Side-chain preferences of a minibinder against the Dyella C-lysozyme inhibitor

The surface that this minibinder covers on the C-lysozyme inhibitor from Dyella is built largely of loops, with contributions from strands, helices and the end of the chain. The binder is a helical protein of 69 residues.

Target sequence: MDRRYALVLVISVACVACSQPHGAASPSAGPAAHATSVAASHIARTGPQYLRDLLQHPDFASAFVALSGADQLPPWTRQGGTSTPAQRVELEGRAWWLATACKPHDCPSERILVLYDENTHAMSGLFARRKPGEPSDVDSNDPANDDWIWLGAPDDAAKQLLQQKLYSPD

Starting binder sequence: MTQKEKILRKLEKQLQAAEEAFEEGDLESAASTVEHMLYLVRNHPKLKEYGPEYLKRFEKLEKKIEAAQ

This is the structural model for those sequences.
Amino acid sequence: MDRRYALVLVISVACVACSQPHGAASPSAGPAAHATSVAASHIARTGPQYLRDLLQHPDFASAFVALSGADQLPPWTRQGGTSTPAQRVELEGRAWWLATACKPHDCPSERILVLYDENTHAMSGLFARRKPGEPSDVDSNDPANDDWIWLGAPDDAAKQLLQQKLYSPD
Amino acid sequence: MTQKEKILRKLEKQLQAAEEAFEEGDLESAASTVEHMLYLVRNHPKLKEYGPEYLKRFEKLEKKIEAAQ
Repeated sequence: MDRRYALVLVISVACVACSQPHGAASPSAGPAAHATSVAASHIARTGPQYLRDLLQHPDFASAFVALSGADQLPPWTRQGGTSTPAQRVELEGRAWWLATACKPHDCPSERILVLYDENTHAMSGLFARRKPGEPSDVDSNDPANDDWIWLGAPDDAAKQLLQQKLYSPD
Repeated sequence: MTQKEKILRKLEKQLQAAEEAFEEGDLESAASTVEHMLYLVRNHPKLKEYGPEYLKRFEKLEKKIEAAQ
């Protein structure tokens, strides 16, 4: 009855020897930081970029976490929420990413817009939360139904664009 | 370009993005785009007015996504 266990133990010893060679070659961990830095300076334009995709971009994620007002944001915003692909928009003669998302399964209640300049890493945004007691089907185009949090320090042109995109989407 | 033409172009672009995500098997992205666009088309007066055909198309895609999950 012991030959079955003795055979298994011998095979296990041979498998231990196979596990050693892969640990000796660990150089593949080294260039990840460099490759990440190069990728972080450019967001792909050939496919859709959802807010959750942008949040995987290190420079975008760093700017987003650093926004004044970001500590007031609900957790879903850091996970990307329910979104459409981000758009490229012009503001003050420069091209920006405009990311837009809403609360999963409850878009009327909470919405976020983020402007991001991938060249300077400048970011600003607008978070809108439906006022307590307002029906979810109340006029989505009426700013009086929402409370706002300005994210970062958007100037007047950025504030105007963010409000326009939130209440008059085109 | 007129406001109507801008809206229809945006609706078509978003539907194509969701359809492409679905065809690639990225059901999370497809569902996300469809949910957001259904909210907009149902609740924004101009998207509602100019986009009734897109409402049908987004709802059809929603059902396809649900069946694939």

The binder's second helix lies across target residues Y50 and R52, the loop from T82 to T84, and the stretch from T100 to R111. Its first helix reaches target T84 and D170, and the loop after its second helix meets target N141, Y167 and P169. All structures and binding outcomes described here are computer predictions, not measurements. Substitutions are always in the binder, and each design is compared with the parent sequence, meaning the best design up to that point.

Design 1. S29Y/Y39L alters the second helix, where S29 hydrogen bonds to target Y50 and R52, and Y39 rests against target C107, P108 and R111 while hydrogen bonding to R111 and S140. Modelled with the target, the variant is seemingly a far weaker binder. It cannot be placed reliably. Crowding at position 29 and lost hydrogen bonds at position 39 are both plausible causes.

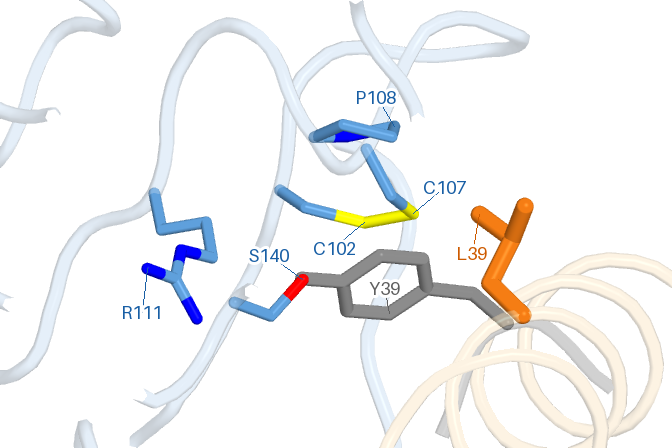
Y39L is overlaid on the parent's pose near target C107, P108, R111 and S140, with the old side chain gray, the new one orange and target residues blue. Only one of the repeated predictions is pictured each time, with dashes for its possible hydrogen bonds; some don't hold up in repeat predictions, and the text doesn't count them.

Design 2. L47W enlarges a third-helix leucine that only grazes target P169. In the calculation, it appears to compromise binding severely. No dependable complex emerges, and so slight an original contact explains little, although the indole may be too bulky for this site.

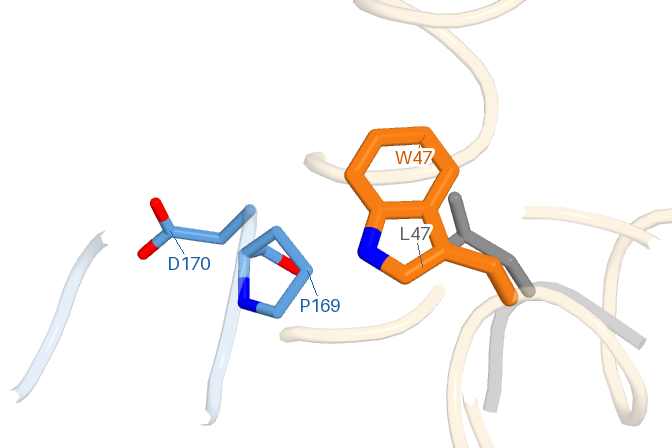
L47W is overlaid on the parent's pose beside target P169 and D170.

Design 3. K10M/Q14Y changes the first helix, where K10 lies against target D170 and Q14 against target T84. The simulated variant is expected to bind far less favorably than the parent sequence. Its position on the target is uncertain. Removing a positive charge near D170 could be responsible, as could forcing a ring in beside T84.

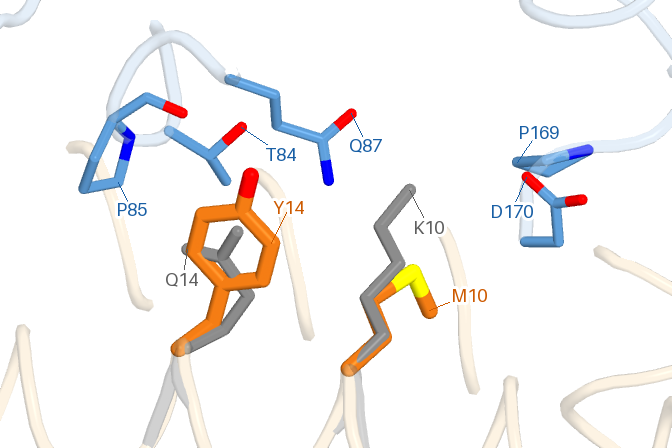
K10M/Q14Y is shown in the parent's pose with target T84, P85, Q87, P169 and D170.

Design 4. K10R/E28D preserves the charges of K10, which touches target D170, and of second-helix E28, which forms a salt bridge with target R52. For this variant, the interface is predicted to bind better. R10 stays against D170, the shorter D28 scarcely reaches R52, and binder H44 loses its packing against target N141. These contacts do not explain the gain, and neither substitution can be credited alone. Both enter the parent sequence.

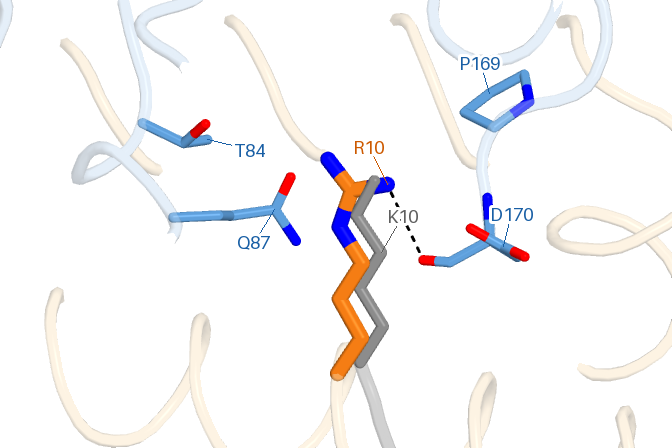
K10R is shown with target T84, Q87, P169 and D170.

Design 5. E35I replaces a second-helix glutamate that lies against target T82 and H105, hydrogen bonding to both and to the H105 backbone. The modelled variant seems a much weaker binder. It has no trustworthy placement, probably because a hydrocarbon side chain cannot satisfy these polar partners.

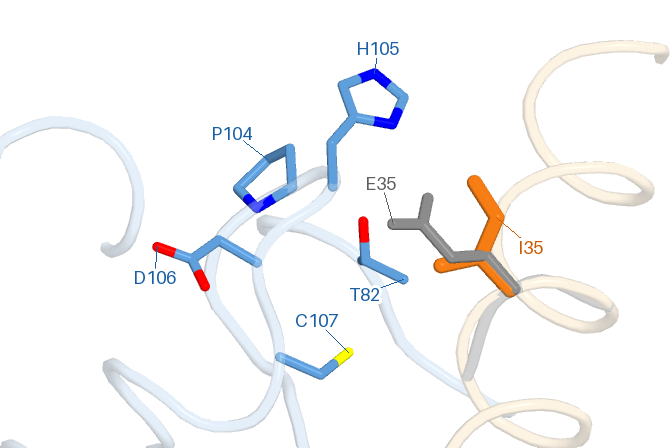
E35I is superimposed on the parent's pose near target T82, P104, H105 and D106.

Design 6. Y39H puts a smaller ring in place of the tyrosine that spans target C107, P108, R111 and S140. By the calculation, it appears to impair binding greatly. The new contacts are unresolved, but histidine is presumably too short to cover this patch and also reach the tyrosine's hydrogen-bond partners.

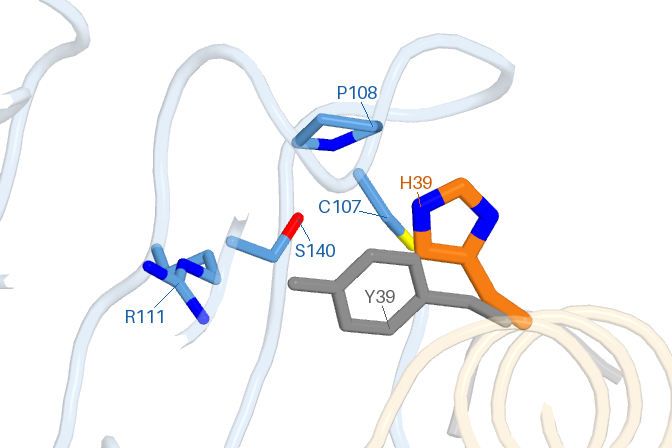
Y39H is set in the parent's pose among target C107, P108, R111 and S140.

Design 7. T33I/E35D affects second-helix T33, which hydrogen bonds to target Y50 and, backbone to backbone, to target S83, along with E35, the partner of target T82 and H105. The variant is predicted to bind less favorably than the parent sequence. Its pose is uncertain, though the computed penalty is milder than with E35I. Aspartate may preserve part of the glutamate's role, but its effect cannot be separated from the loss of the threonine hydroxyl.

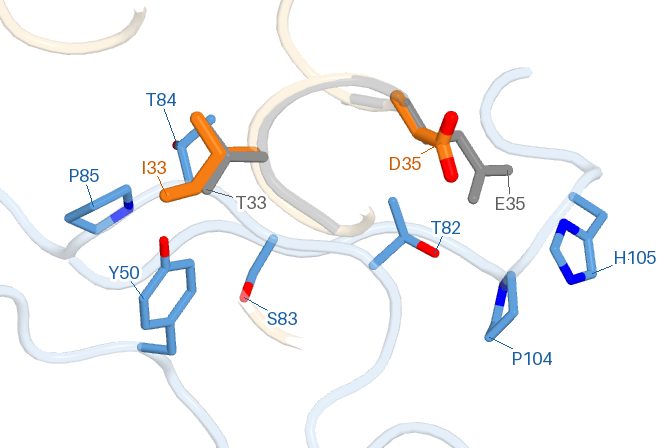
T33I/E35D is overlaid on the parent's pose with target Y50, T82, S83 and H105.

Design 8. E35V places a small branched side chain where glutamate bonds to target T82 and H105. The interface is predicted to bind far worse. No reliable arrangement is found. Since valine and isoleucine fare alike, the likely cause is the missing carboxylate, perhaps compounded by the poor fit of β-branched residues in a helix.

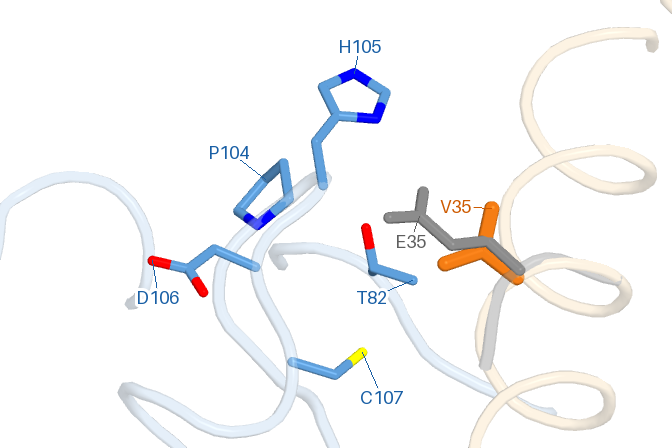
E35V is shown in the parent's pose beside target T82, P104, H105 and D106.

Design 9. A17V enlarges a first-helix alanine that only brushes target P85. Modelled in the complex, the variant is seemingly a far stronger binder. V17 now sits against the proline, which suggests that its added methyl groups fill a gap beside the nonpolar ring. The gain comes even though binder T33 loses its backbone bond to target S83 and binder H36 its packing with target A101. A17V is carried forward.

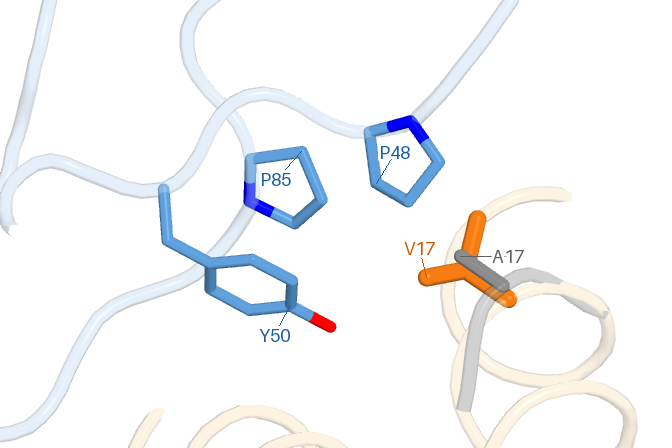
A17V is shown with target P48, Y50 and P85.

Design 10. R10K/Y39R restores lysine beside target D170 and replaces the tyrosine that lies on target C107, P108 and R111. In the calculation, the pair appears to weaken binding sharply. The complex is poorly defined. Arginine at position 39 may be repelled by target R111, although the reversion at position 10 could contribute.

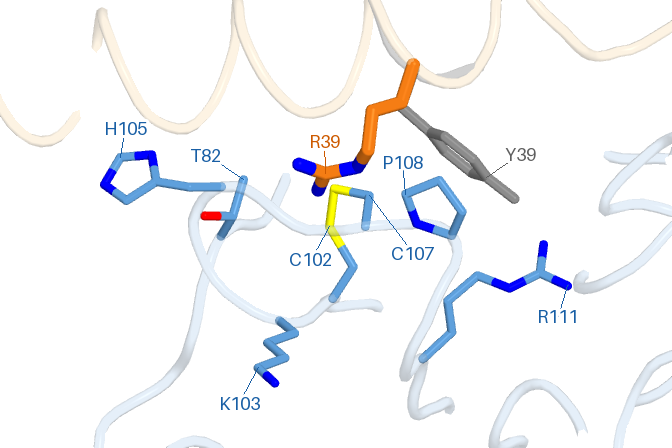
Y39R is overlaid on the parent's pose near target H105, C107, P108 and R111.

Design 11. Y39E/L47Y changes the same tyrosine together with L47, which in the current parent rests against target P169. The variant is computed to bind much less favorably than the parent sequence. No credible pose results. Glutamate might in principle pair with target R111, but it lacks the ring's broad packing surface, and added bulk at position 47 may also hurt, as with L47W.

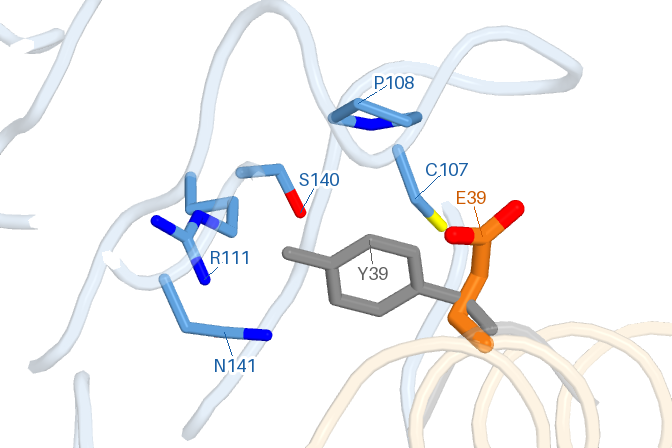
Y39E is set in the parent's pose with target C107, P108, R111, S140 and N141.

Design 12. R10L/H44I replaces R10, next to target D170, and the loop residue H44, which hydrogen bonds to target N141 and leans on target Y167 and P169. This interface is expected to bind far worse. Its contacts cannot be assigned. Loss of the charge at position 10, or of the flat ring at position 44, could account for the decline.

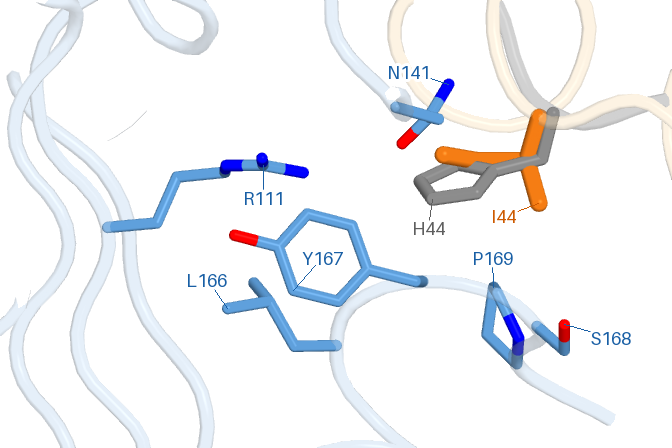
H44I is superimposed on the parent's pose near target N141, L166, Y167 and P169.

Design 13. I7Y/S29K alters first-helix I7, in marginal contact with target D170, and S29, which nestles against target Y50 and bonds to target R52. The modelled variant seems a far weaker binder. It finds no settled position. Lysine would bring length and like charge close to R52, and S29Y/Y39L is also consistent with limited room here, but neither design isolates position 29.

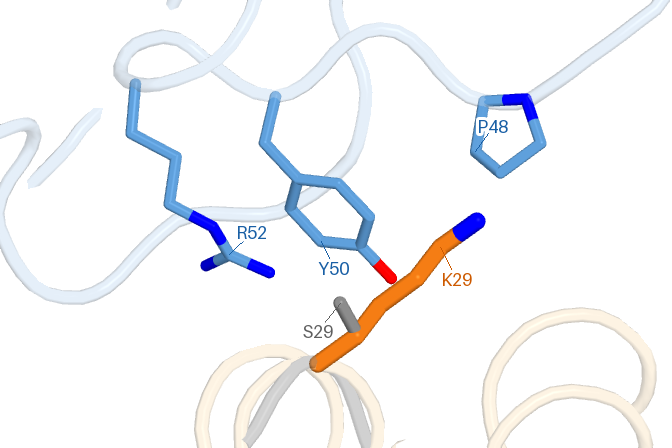
S29K is shown in the parent's pose with target P48, Y50 and R52.

Design 14. H36K/Y39W replaces second-helix H36, which fits against target S83, T84, T100 and C102 and bonds to the T84 backbone, and Y39, the partner of target R111 and S140. By the calculation, the pair appears to compromise binding heavily. The geometry is undetermined. Lysine probably cannot reproduce the histidine's compact fit, while tryptophan is wider than tyrosine and lacks its hydroxyl.

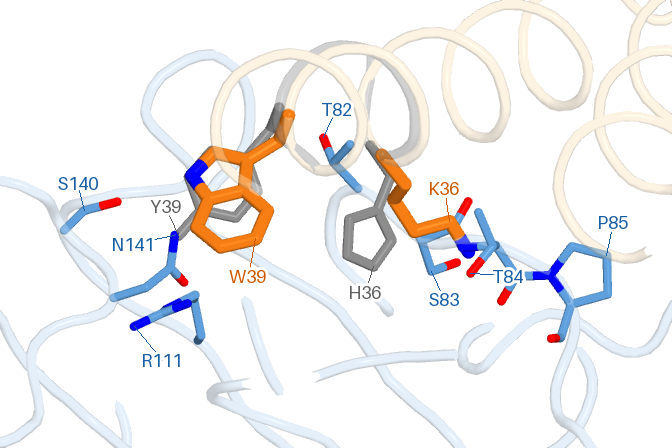
H36K/Y39W is overlaid on the parent's pose with target S83, T84, R111 and S140.

Design 15. R10M/H36F puts nonpolar residues in place of R10, beside target D170, and H36, bonded to the backbone of target T84. The variant is predicted to bind far less favorably than the parent sequence. It cannot be positioned with confidence. Phenylalanine keeps a ring but cannot make the histidine's hydrogen bond, which may matter alongside the charge lost at position 10.

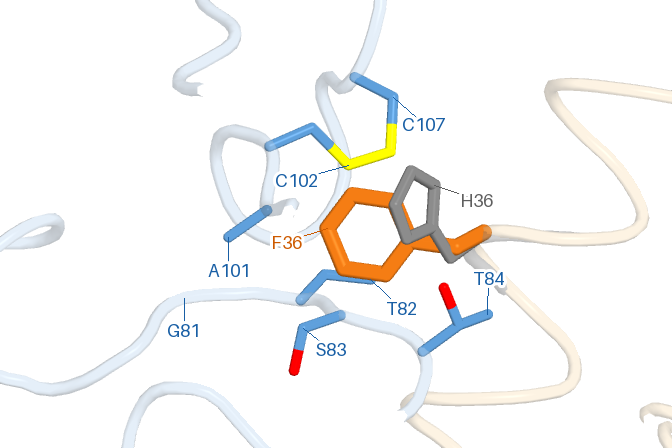
H36F is set in the parent's pose among target T82, S83, T84, A101 and C102.

Design 16. D28E/H36R lengthens the aspartate that just reaches target R52 and replaces the histidine lodged against target S83, T84, T100 and C102. The interface is predicted to bind much worse. No dependable structure is obtained. Because the starting design accommodates E28, the long, charged arginine is the likelier cause, though it is not tested alone.

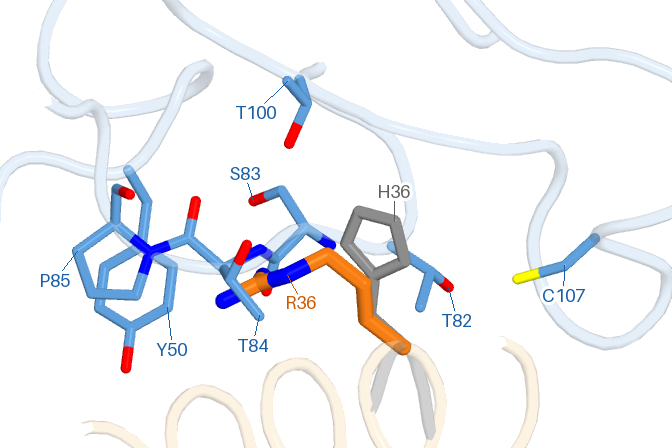
H36R is shown in the parent's pose near target Y50, S83, T84 and T100.

Design 17. Y39L/H44Q removes the ring that contacts target C107, P108, R111 and S140 and the ring that contacts target N141, Y167 and P169. Modelled with the target, the variant is seemingly a much weaker binder. L39 retains only the contact with C107, and Q44 merely skims target R111, V138, N141, L166, S168 and P169. Binder K6 gains contact with target D170, I7 with target P169, and R10 bonds to the P169 backbone, but these apparently cannot offset the lost packing and hydrogen bonds.

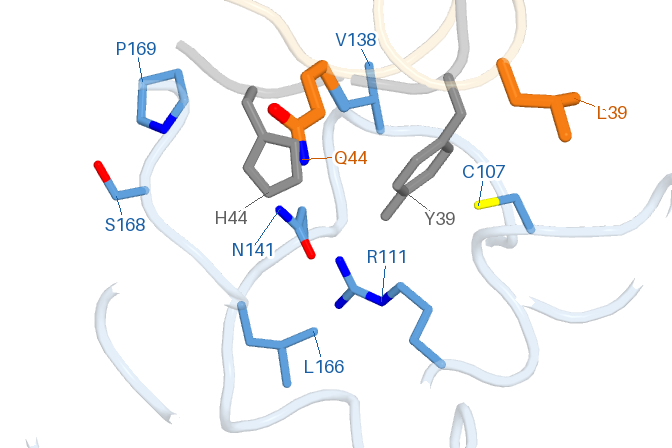
Y39L/H44Q is shown with target C107, R111, N141, L166 and P169.

Design 18. H44F/P45K changes H44, which bonds to target N141 and touches target Y167 and P169, and third-helix P45, which has no consistent target contact. In the calculation, the pair appears to boost binding. F44 gives up the hydrogen bond but lies against target S140, Y167 and P169, while the K45 backbone bonds to N141. Binder R10 and H36 also gain hydrogen bonds to target T84. Better ring packing may help, as may the backbone NH made available by replacing proline, but their shares are unknown. Both substitutions are kept.

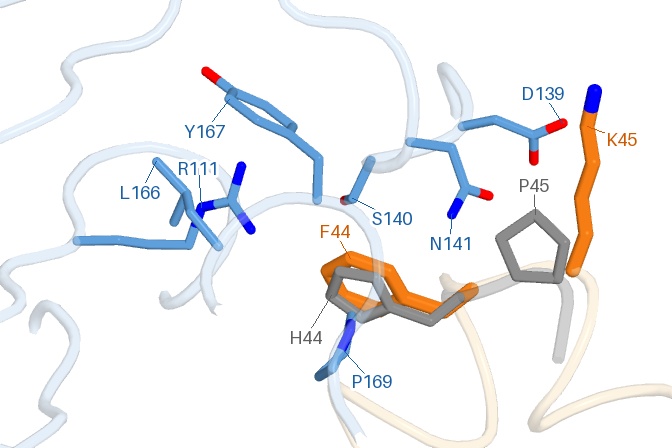
H44F/P45K is shown with target S140, N141, Y167 and P169.

The best design overall is design 18, which carries K10R/A17V/E28D/H44F/P45K. Its interface is modelled with confidence, and it is predicted to bind far better than the starting design.

Final binder sequence: MTQKEKILRRLEKQLQVAEEAFEEGDLDSAASTVEHMLYLVRNFKKLKEYGPEYLKRFEKLEKKIEAAQ

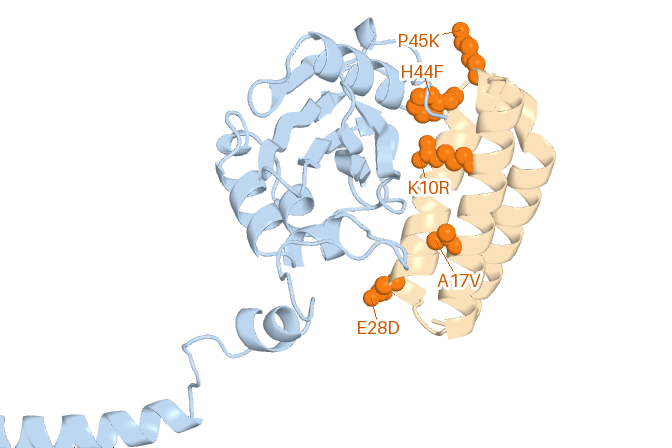
The final complex is shown with the target pale blue, the binder pale orange and the side chains that differ from the start as orange spheres.

The predictions favor a second helix that combines close packing with hydrogen bonds: glutamate at position 35 for target T82 and H105, histidine at 36 for target S83, T84, T100 and C102, and tyrosine at 39 for target C107, P108, R111 and S140. Single substitutions support the choices at 35 and 39, whereas the case for H36 rests on paired changes. The same caution applies to the small hydroxyl residues S29 and T33, which engage target Y50. Nearby, binder D26 supplies the final salt bridge to target R52.

Around this core, the clearest predicted gain comes from valine at position 17, a modest hydrophobic side chain against target P85. The predictions also favor, within pairs, arginine at 10 near target T84 and D170 with aspartate at 28, and phenylalanine at 44 against target Y167 and P169 with a residue at 45 whose backbone can bond to target N141. They disfavor branched nonpolar residues at 35, tryptophan at 47, and every tested design that replaces H36 or Y39, enlarges S29, removes the charge at 10 or removes the ring at 44.